# A nanobody against an Aeromonas tetratricopeptide repeat protein

The target is a tetratricopeptide repeat protein from Aeromonas: MTYGEYTGDDAAHDMIEKEKFMKQKYQEAVSYEFGIGVDADFLKAIEIYEIAALRGHPQSNLKLGILYFHGHGVTQNINKAIKYFWKAGERGCALSYFTLGWIYDEGVLIPKDDDKAEYCYKKSAEKGNGNAQYNLSQLCLKISEKKAKKSYEKNQ

The starting nanobody, numbered sequentially along its chain, is: QVQLVESGGGLVQAGGSLRLSCVVSGSSLYFADIGWYRQAPGKQRELVAAINFRGSTNYVDSVKGRFTISKDNAKKTVYLQMNSLKPEDTADYFCNLKDILDPELDVWGQGTQVTVSS

Predicted complex (target, then binder):
Amino acid sequence: MTYGEYTGDDAAHDMIEKEKFMKQKYQEAVSYEFGIGVDADFLKAIEIYEIAALRGHPQSNLKLGILYFHGHGVTQNINKAIKYFWKAGERGCALSYFTLGWIYDEGVLIPKDDDKAEYCYKKSAEKGNGNAQYNLSQLCLKISEKKAKKSYEKNQ
Amino acid sequence: QVQLVESGGGLVQAGGSLRLSCVVSGSSLYFADIGWYRQAPGKQRELVAAINFRGSTNYVDSVKGRFTISKDNAKKTVYLQMNSLKPEDTADYFCNLKDILDPELDVWGQGTQVTVSS
């Protein structure tokens, strides 16, 4: 009896159903965020985005990051925004990694962190994000200039 | 509910200067691409100057060397310094905000009138 054996075809089917569920939840949340066919309700939208985000939906994690970063319908919270951007980036969202890179590079509402900025830009650039490619090159130049300046001052 | 409010327009003689301000509420400028546009009577709205989220600027040829766009992220304000004004600069001036983090965010101010007398 082979009933109940989990195969590669079963894994592919389950993955498709999971993606449909997350996309359905994402679209439902968007409807509440913008009042499409329902009255707009930011708190309801966030609640539904969380359902898809908990399951690893990249666009839902990105959206939650944006809402907390700007304080749209919720109190602004940079630490929550960063958490959601990391989750989205780990699931392949190049824009989220670029966003994190810029936050760490500029010190947006947090202290600057060149190491995290470089890491995030690199991850975003690997996915083809042009802003990340440009910013990574500029950050690497700034780091090189700082090292050269320190070496010069030490030898004076 | 992102809002843009322009100010600083008025009547000025040719050769004079004005400084326009665009104050942004409900969003930050850290990811914003902002442009100043103008619309003269009977003409289409045209881009005058832009500043991207990195701070890089771009100008239409007719204002290069006379106008300077700048921003203050902390004050959430974008400026247009207009020097050596000409009668052909007479127009309604508008700011526009686009956010590279949220591409659906595309917001306009209500404008401020600039009149340059000869």

All structures and outcomes described here are computed predictions, and none has been tested by experiment.

## CDR1 and CDR2 at the target's helices

The first trial combines Ser27Asp in CDR1 with Phe53Tyr in CDR2, and it scores far below the starting design. Originally, binder Ser27 hydrogen-bonds to target His70, while binder Phe53 rests against target Phe98, Trp102 and Asn131. The variant cannot be placed reliably on the target, so its contacts are unknown, and this trial alone cannot assign blame to either mutation.

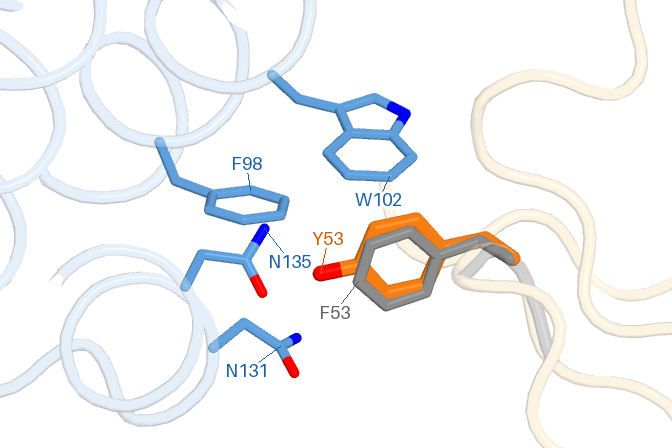
Phe53Tyr, laid onto the earlier design's pose near target Phe98, Trp102, Asn131 and Asn135, with the old side chain gray, the new one orange and target residues blue. The close-ups each come from a single predicted structure, whose polar contacts are dashed; only those that persist from model to model count as bonds in the text.

Ser27Asp alone also leaves the nanobody far less likely to bind, by the model. Again no dependable pose emerges, so this mutation suffices to cause a large loss. A plausible reading is that the surface around target His70 accepts a small neutral hydroxyl here but not a carboxylate, which is costly to strip of water. The starting design remains the parent sequence, on which the next trial builds.

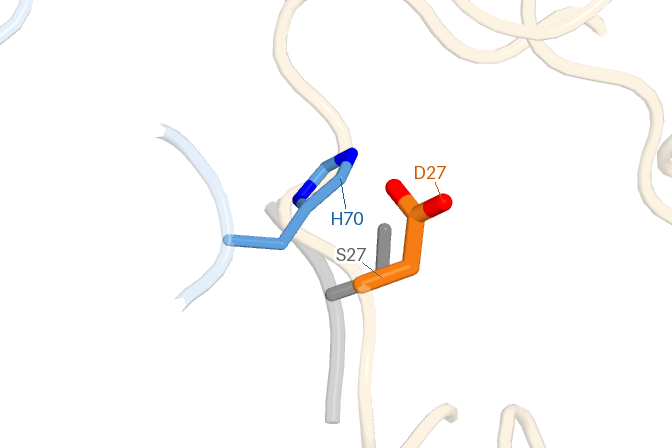
Ser27Asp beside target His70.

Ser28Met, one step along CDR1, scores above the parent sequence. The serine only grazes target Phe69 and His70, whereas methionine lies against both, reaches target Gln76 and hydrogen-bonds to His70 through its backbone. In CDR3, binder Leu101 gains contact with target Phe69, and binder Leu105 with target His72. Closer engagement of this patch probably explains the gain, and Met28 is carried forward.

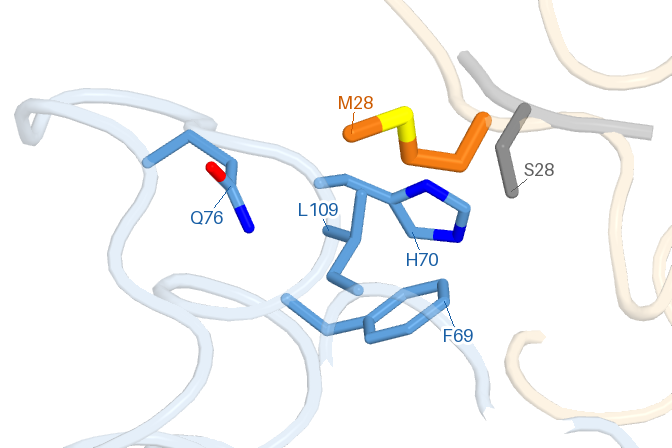
Ser28Met with target Phe69, His70, Gln76 and Leu109.

## Around target His70

With Asp99Glu in CDR3, the design scores far below the parent sequence. Glutamate keeps the aspartate's hydrogen bond to target His70 and adds packing against it. Elsewhere, however, binder Leu101 loses target Phe69 and Phe85 while gaining Leu95, binder Leu105 leaves target His72, and binder Asp102 comes near the similarly charged target Glu33. The extra methylene may preserve the hydrogen bond only by displacing the loop. Asp99 stays.

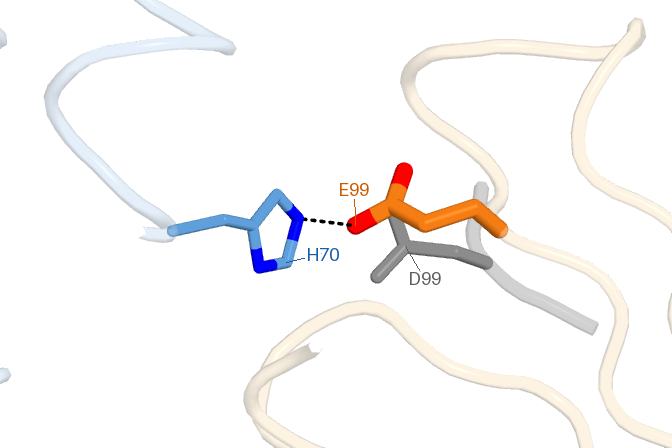
Asp99Glu beside target His70.

Ala32Met in CDR1 makes binding more likely, by the model. Alanine has no lasting contact with the target, but the longer, flexible methionine reaches the ring of target His70. Binder Ser27 gains a hydrogen bond to target His72, and binder Leu101 picks up target Leu95.

These gains appear to outweigh several costs. The backbone hydrogen bonds from binder Gly26 to target His72 and from binder Tyr30 to target Trp102 disappear, binder Phe31 leaves target Ile103, and binder Asp102 approaches target Glu33. Met32 joins the parent sequence.

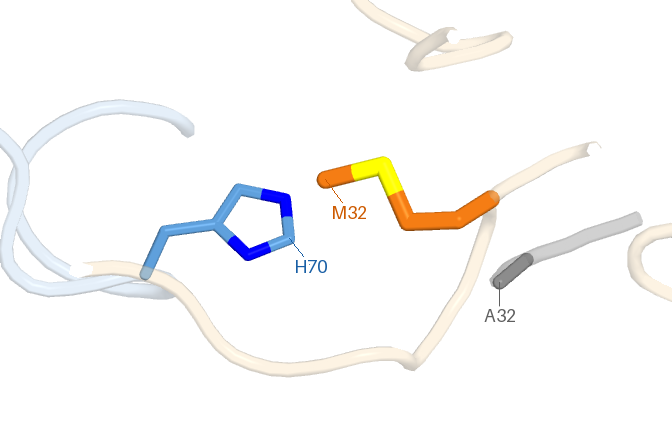
Ala32Met beside target His70.

The next trial pairs the reversion Met32Ala with Leu105Ile in CDR3, and it scores far below the parent sequence. Position 32 gives up its packing on target His70, and position 105 loses its faint touch on target His72. Binder Val2 also leaves His72, while binder Ser27 trades its hydrogen bonds to these histidines for contacts with target Phe69 and Gln76. The loss fits a useful role for Met32, although the branched isoleucine may contribute. Neither mutation is kept.

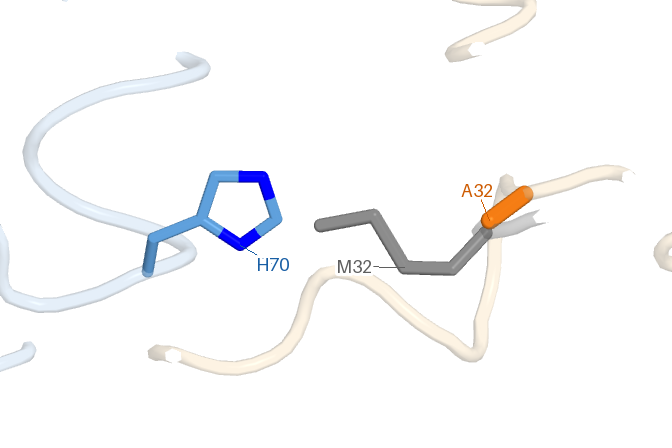
Met32Ala beside target His70.

## The aromatic face at target Phe69, Phe98 and Trp102

Phe31Leu in CDR1 scores about level with the parent sequence. Like the phenylalanine, leucine meets target Phe69 and Trp102, but it exchanges target Thr99 for Phe98. Nearby packing shifts, with binder Tyr30 replacing binder Phe53 against target Trp102, and binder Ser27 and Met28 lose their hydrogen bonds to target His70. An aliphatic side chain seems to serve this nonpolar patch as well as a ring does. The parent sequence is unchanged.

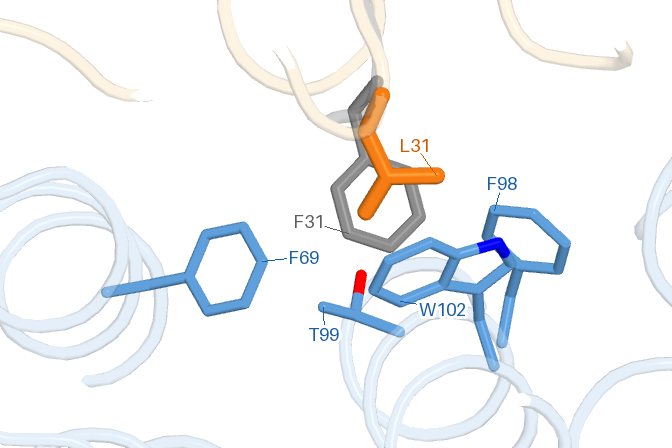
Phe31Leu among target Phe69, Phe98, Thr99 and Trp102.

Tried alone, Phe53Tyr in CDR2 scores below the parent sequence and is dropped. Phenylalanine here touches target Trp102, while tyrosine also reaches target Phe98 and Asn131, and binder Phe31 regains target Ile103. These added contacts do not explain the loss, though partly burying a hydroxyl without a hydrogen-bond partner is one possible cost.

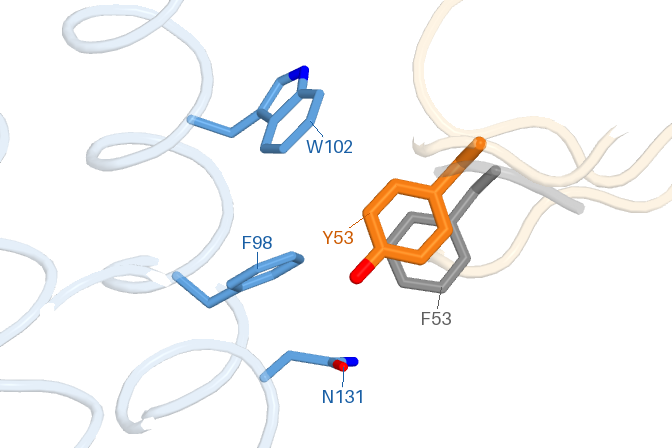
Phe53Tyr with target Phe98, Trp102 and Asn131.

Met28Asn and Phe31Leu together give a design that is more likely to bind, by the model. Methionine lay against target Phe69, His70 and Leu109, with a backbone hydrogen bond to His70. Asparagine keeps the packing on His70, hydrogen-bonds to it both backbone to backbone and through a side-chain interaction, and also bonds to the backbone of target Phe69. Binder Leu31 again sits on target Phe69, Phe98 and Trp102. Binder Asp99 gains packing on target His70, while binder Ser27 loses its bond to it.

Since Phe31Leu alone made little difference, the gain points to Asn28, possibly helped by the leucine. Its short amide seems well suited to the exposed polar groups at the end of this target helix. Both mutations enter the parent sequence.

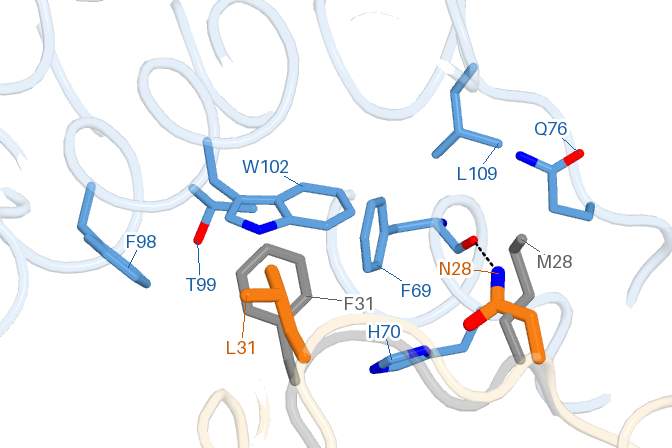
Met28Asn and Phe31Leu with target Phe69, His70, Gln76, Phe98, Thr99, Trp102 and Leu109.

## CDR2 at target Asn131 and Asn135

The CDR2 mutation Arg54Trp scores far below the parent sequence. Arginine hydrogen-bonds to target Asn131, including its backbone, and to target Asn135, while lying against target Tyr134. With tryptophan, the model finds no trustworthy arrangement of the complex. A rigid indole probably cannot reproduce the reach and hydrogen bonding of the guanidinium-tipped side chain, and Arg54 is retained.

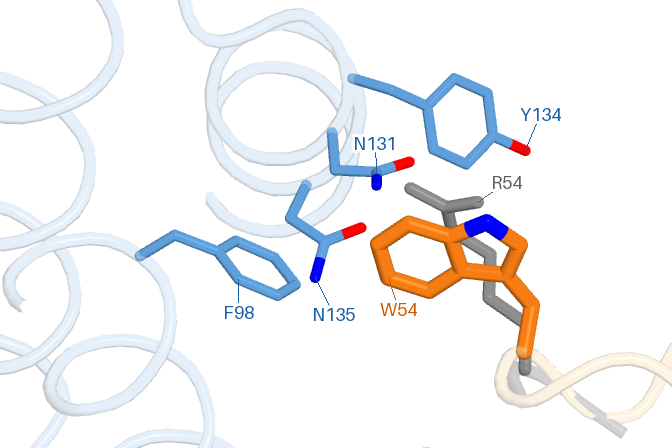
Arg54Trp, laid onto the earlier design's pose, with target Phe98, Asn131, Tyr134 and Asn135.

## The patches at target Phe34 and Leu109

Glu104Phe in CDR3 leaves the predicted likelihood of binding about the same. Both side chains lie against target Phe34, and no other contact changes. Pairing aromatic rings brings no evident advantage at this spot, so the parent sequence keeps its glutamate.

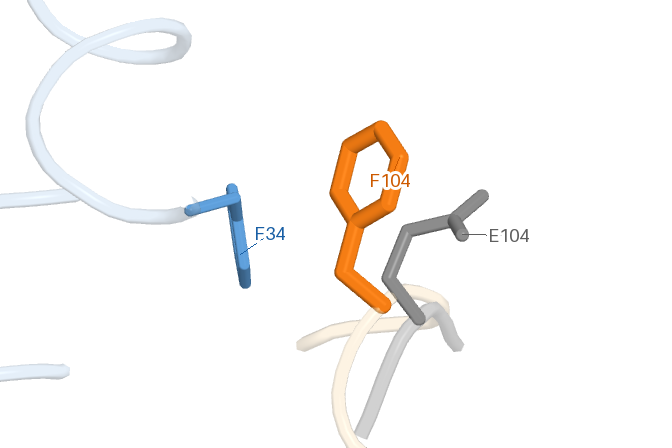
Glu104Phe beside target Phe34.

Tyr30Leu in CDR1 scores on a par with the parent sequence and is not adopted. Leucine retains the tyrosine's contacts with target Phe69, Trp102 and Leu109 but lets go of Val108. This suggests that nonpolar coverage matters more here than the ring or its hydroxyl.

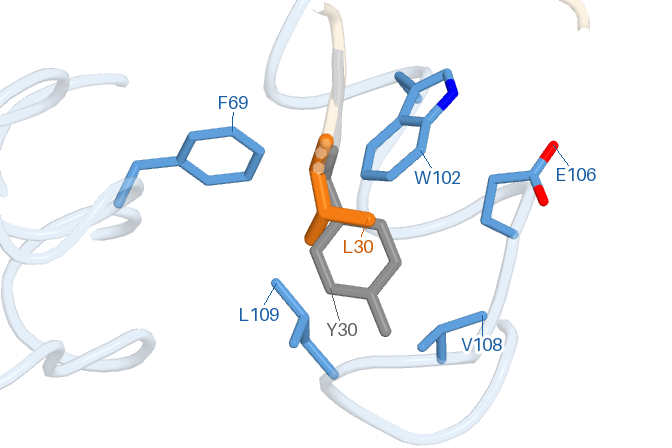
Tyr30Leu with target Phe69, Trp102, Glu106, Val108 and Leu109.

## CDR3 around target Ile66

By the model, Leu101Phe in CDR3 makes the nanobody far less likely to bind. The ring contacts target Ile66, Phe69, Leu95 and Thr99, just as leucine does. However, binder Asp99 loses its hydrogen bond and packing with target His70, and binder Leu31 loses target Phe98. The larger, flatter side chain probably fits this site only by pushing its neighbours out of place. Leu101 stays.

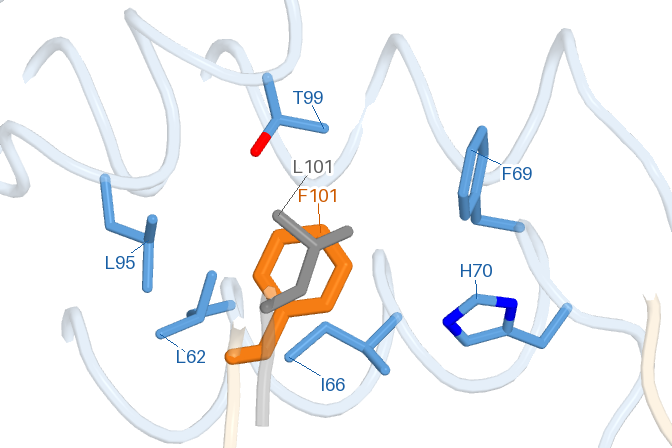
Leu101Phe among target Leu62, Ile66, Phe69, His70, Leu95 and Thr99.

At the adjacent position, Asp102Glu scores much like the parent sequence. Glutamate preserves the salt bridge to target Lys63, adds contact with target Ile66 and no longer sits close to the negative charge of target Glu33. Meanwhile binder Glu104 slips off target Phe34. These effects may cancel or may simply be small, and the mutation is not carried forward.

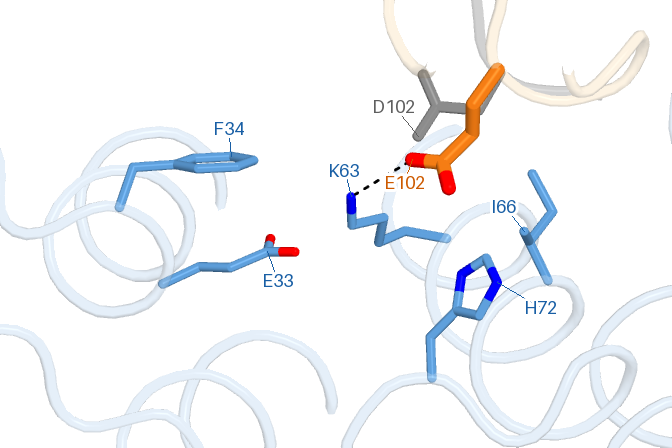
Asp102Glu with target Glu33, Phe34, Lys63, Ile66 and His72.

The Leu101Ala variant scores below the parent sequence and is set aside. Where leucine nestles against target Ile66, Phe69, Leu95 and Thr99, alanine only brushes the surrounding surface. Binder Leu31, Phe53 and Asp102 gain contacts with target Thr99, Trp102 and Ile66 respectively, but these apparently do not make up for an underfilled hydrophobic site.

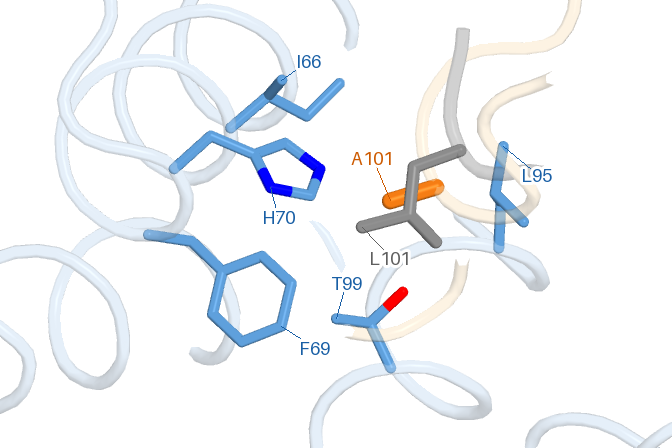
Leu101Ala among target Ile66, Phe69, His70, Leu95 and Thr99.

## The interface as a whole

The best design differs from the start by Ser28Asn, Phe31Leu and Ala32Met. It scores far above the starting nanobody, and its interface is predicted with confidence.

Its sequence is: QVQLVESGGGLVQAGGSLRLSCVVSGSNLYLMDIGWYRQAPGKQRELVAAINFRGSTNYVDSVKGRFTISKDNAKKTVYLQMNSLKPEDTADYFCNLKDILDPELDVWGQGTQVTVSS

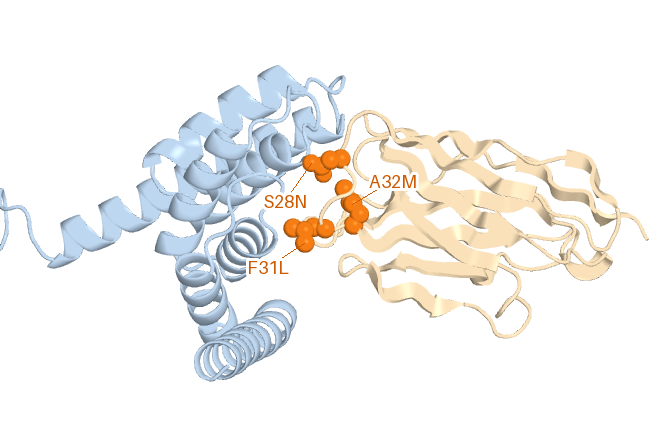
The final complex, with the target pale blue, the binder pale orange and the side chains that differ from the start as orange spheres.

The predictions favor a binder that surrounds target His70 with both hydrogen bonds and packing. Among the residues tried, that means asparagine at binder position 28, methionine at 32 and the short aspartate at 99, with a neutral serine at 27 bonding to target His72.

On the neighbouring nonpolar surface, they favor hydrophobic side chains of suitable size. Binder position 101 is demanding, with leucine preferred over both alanine and phenylalanine, whereas positions 30 and 31 accept leucine or their original aromatic residues. In CDR2, the preference is for phenylalanine at 53 and for arginine at 54, facing target Asn131 and Asn135. Binder position 102 takes either acidic residue opposite target Lys63, and position 104 takes glutamate or phenylalanine.

The predictions argue against aspartate at binder position 27, tyrosine at 53, tryptophan at 54, a longer acid at 99, and a much larger or smaller side chain at 101. Even a mutation that keeps its own contacts can be disfavored when its neighbours lose theirs.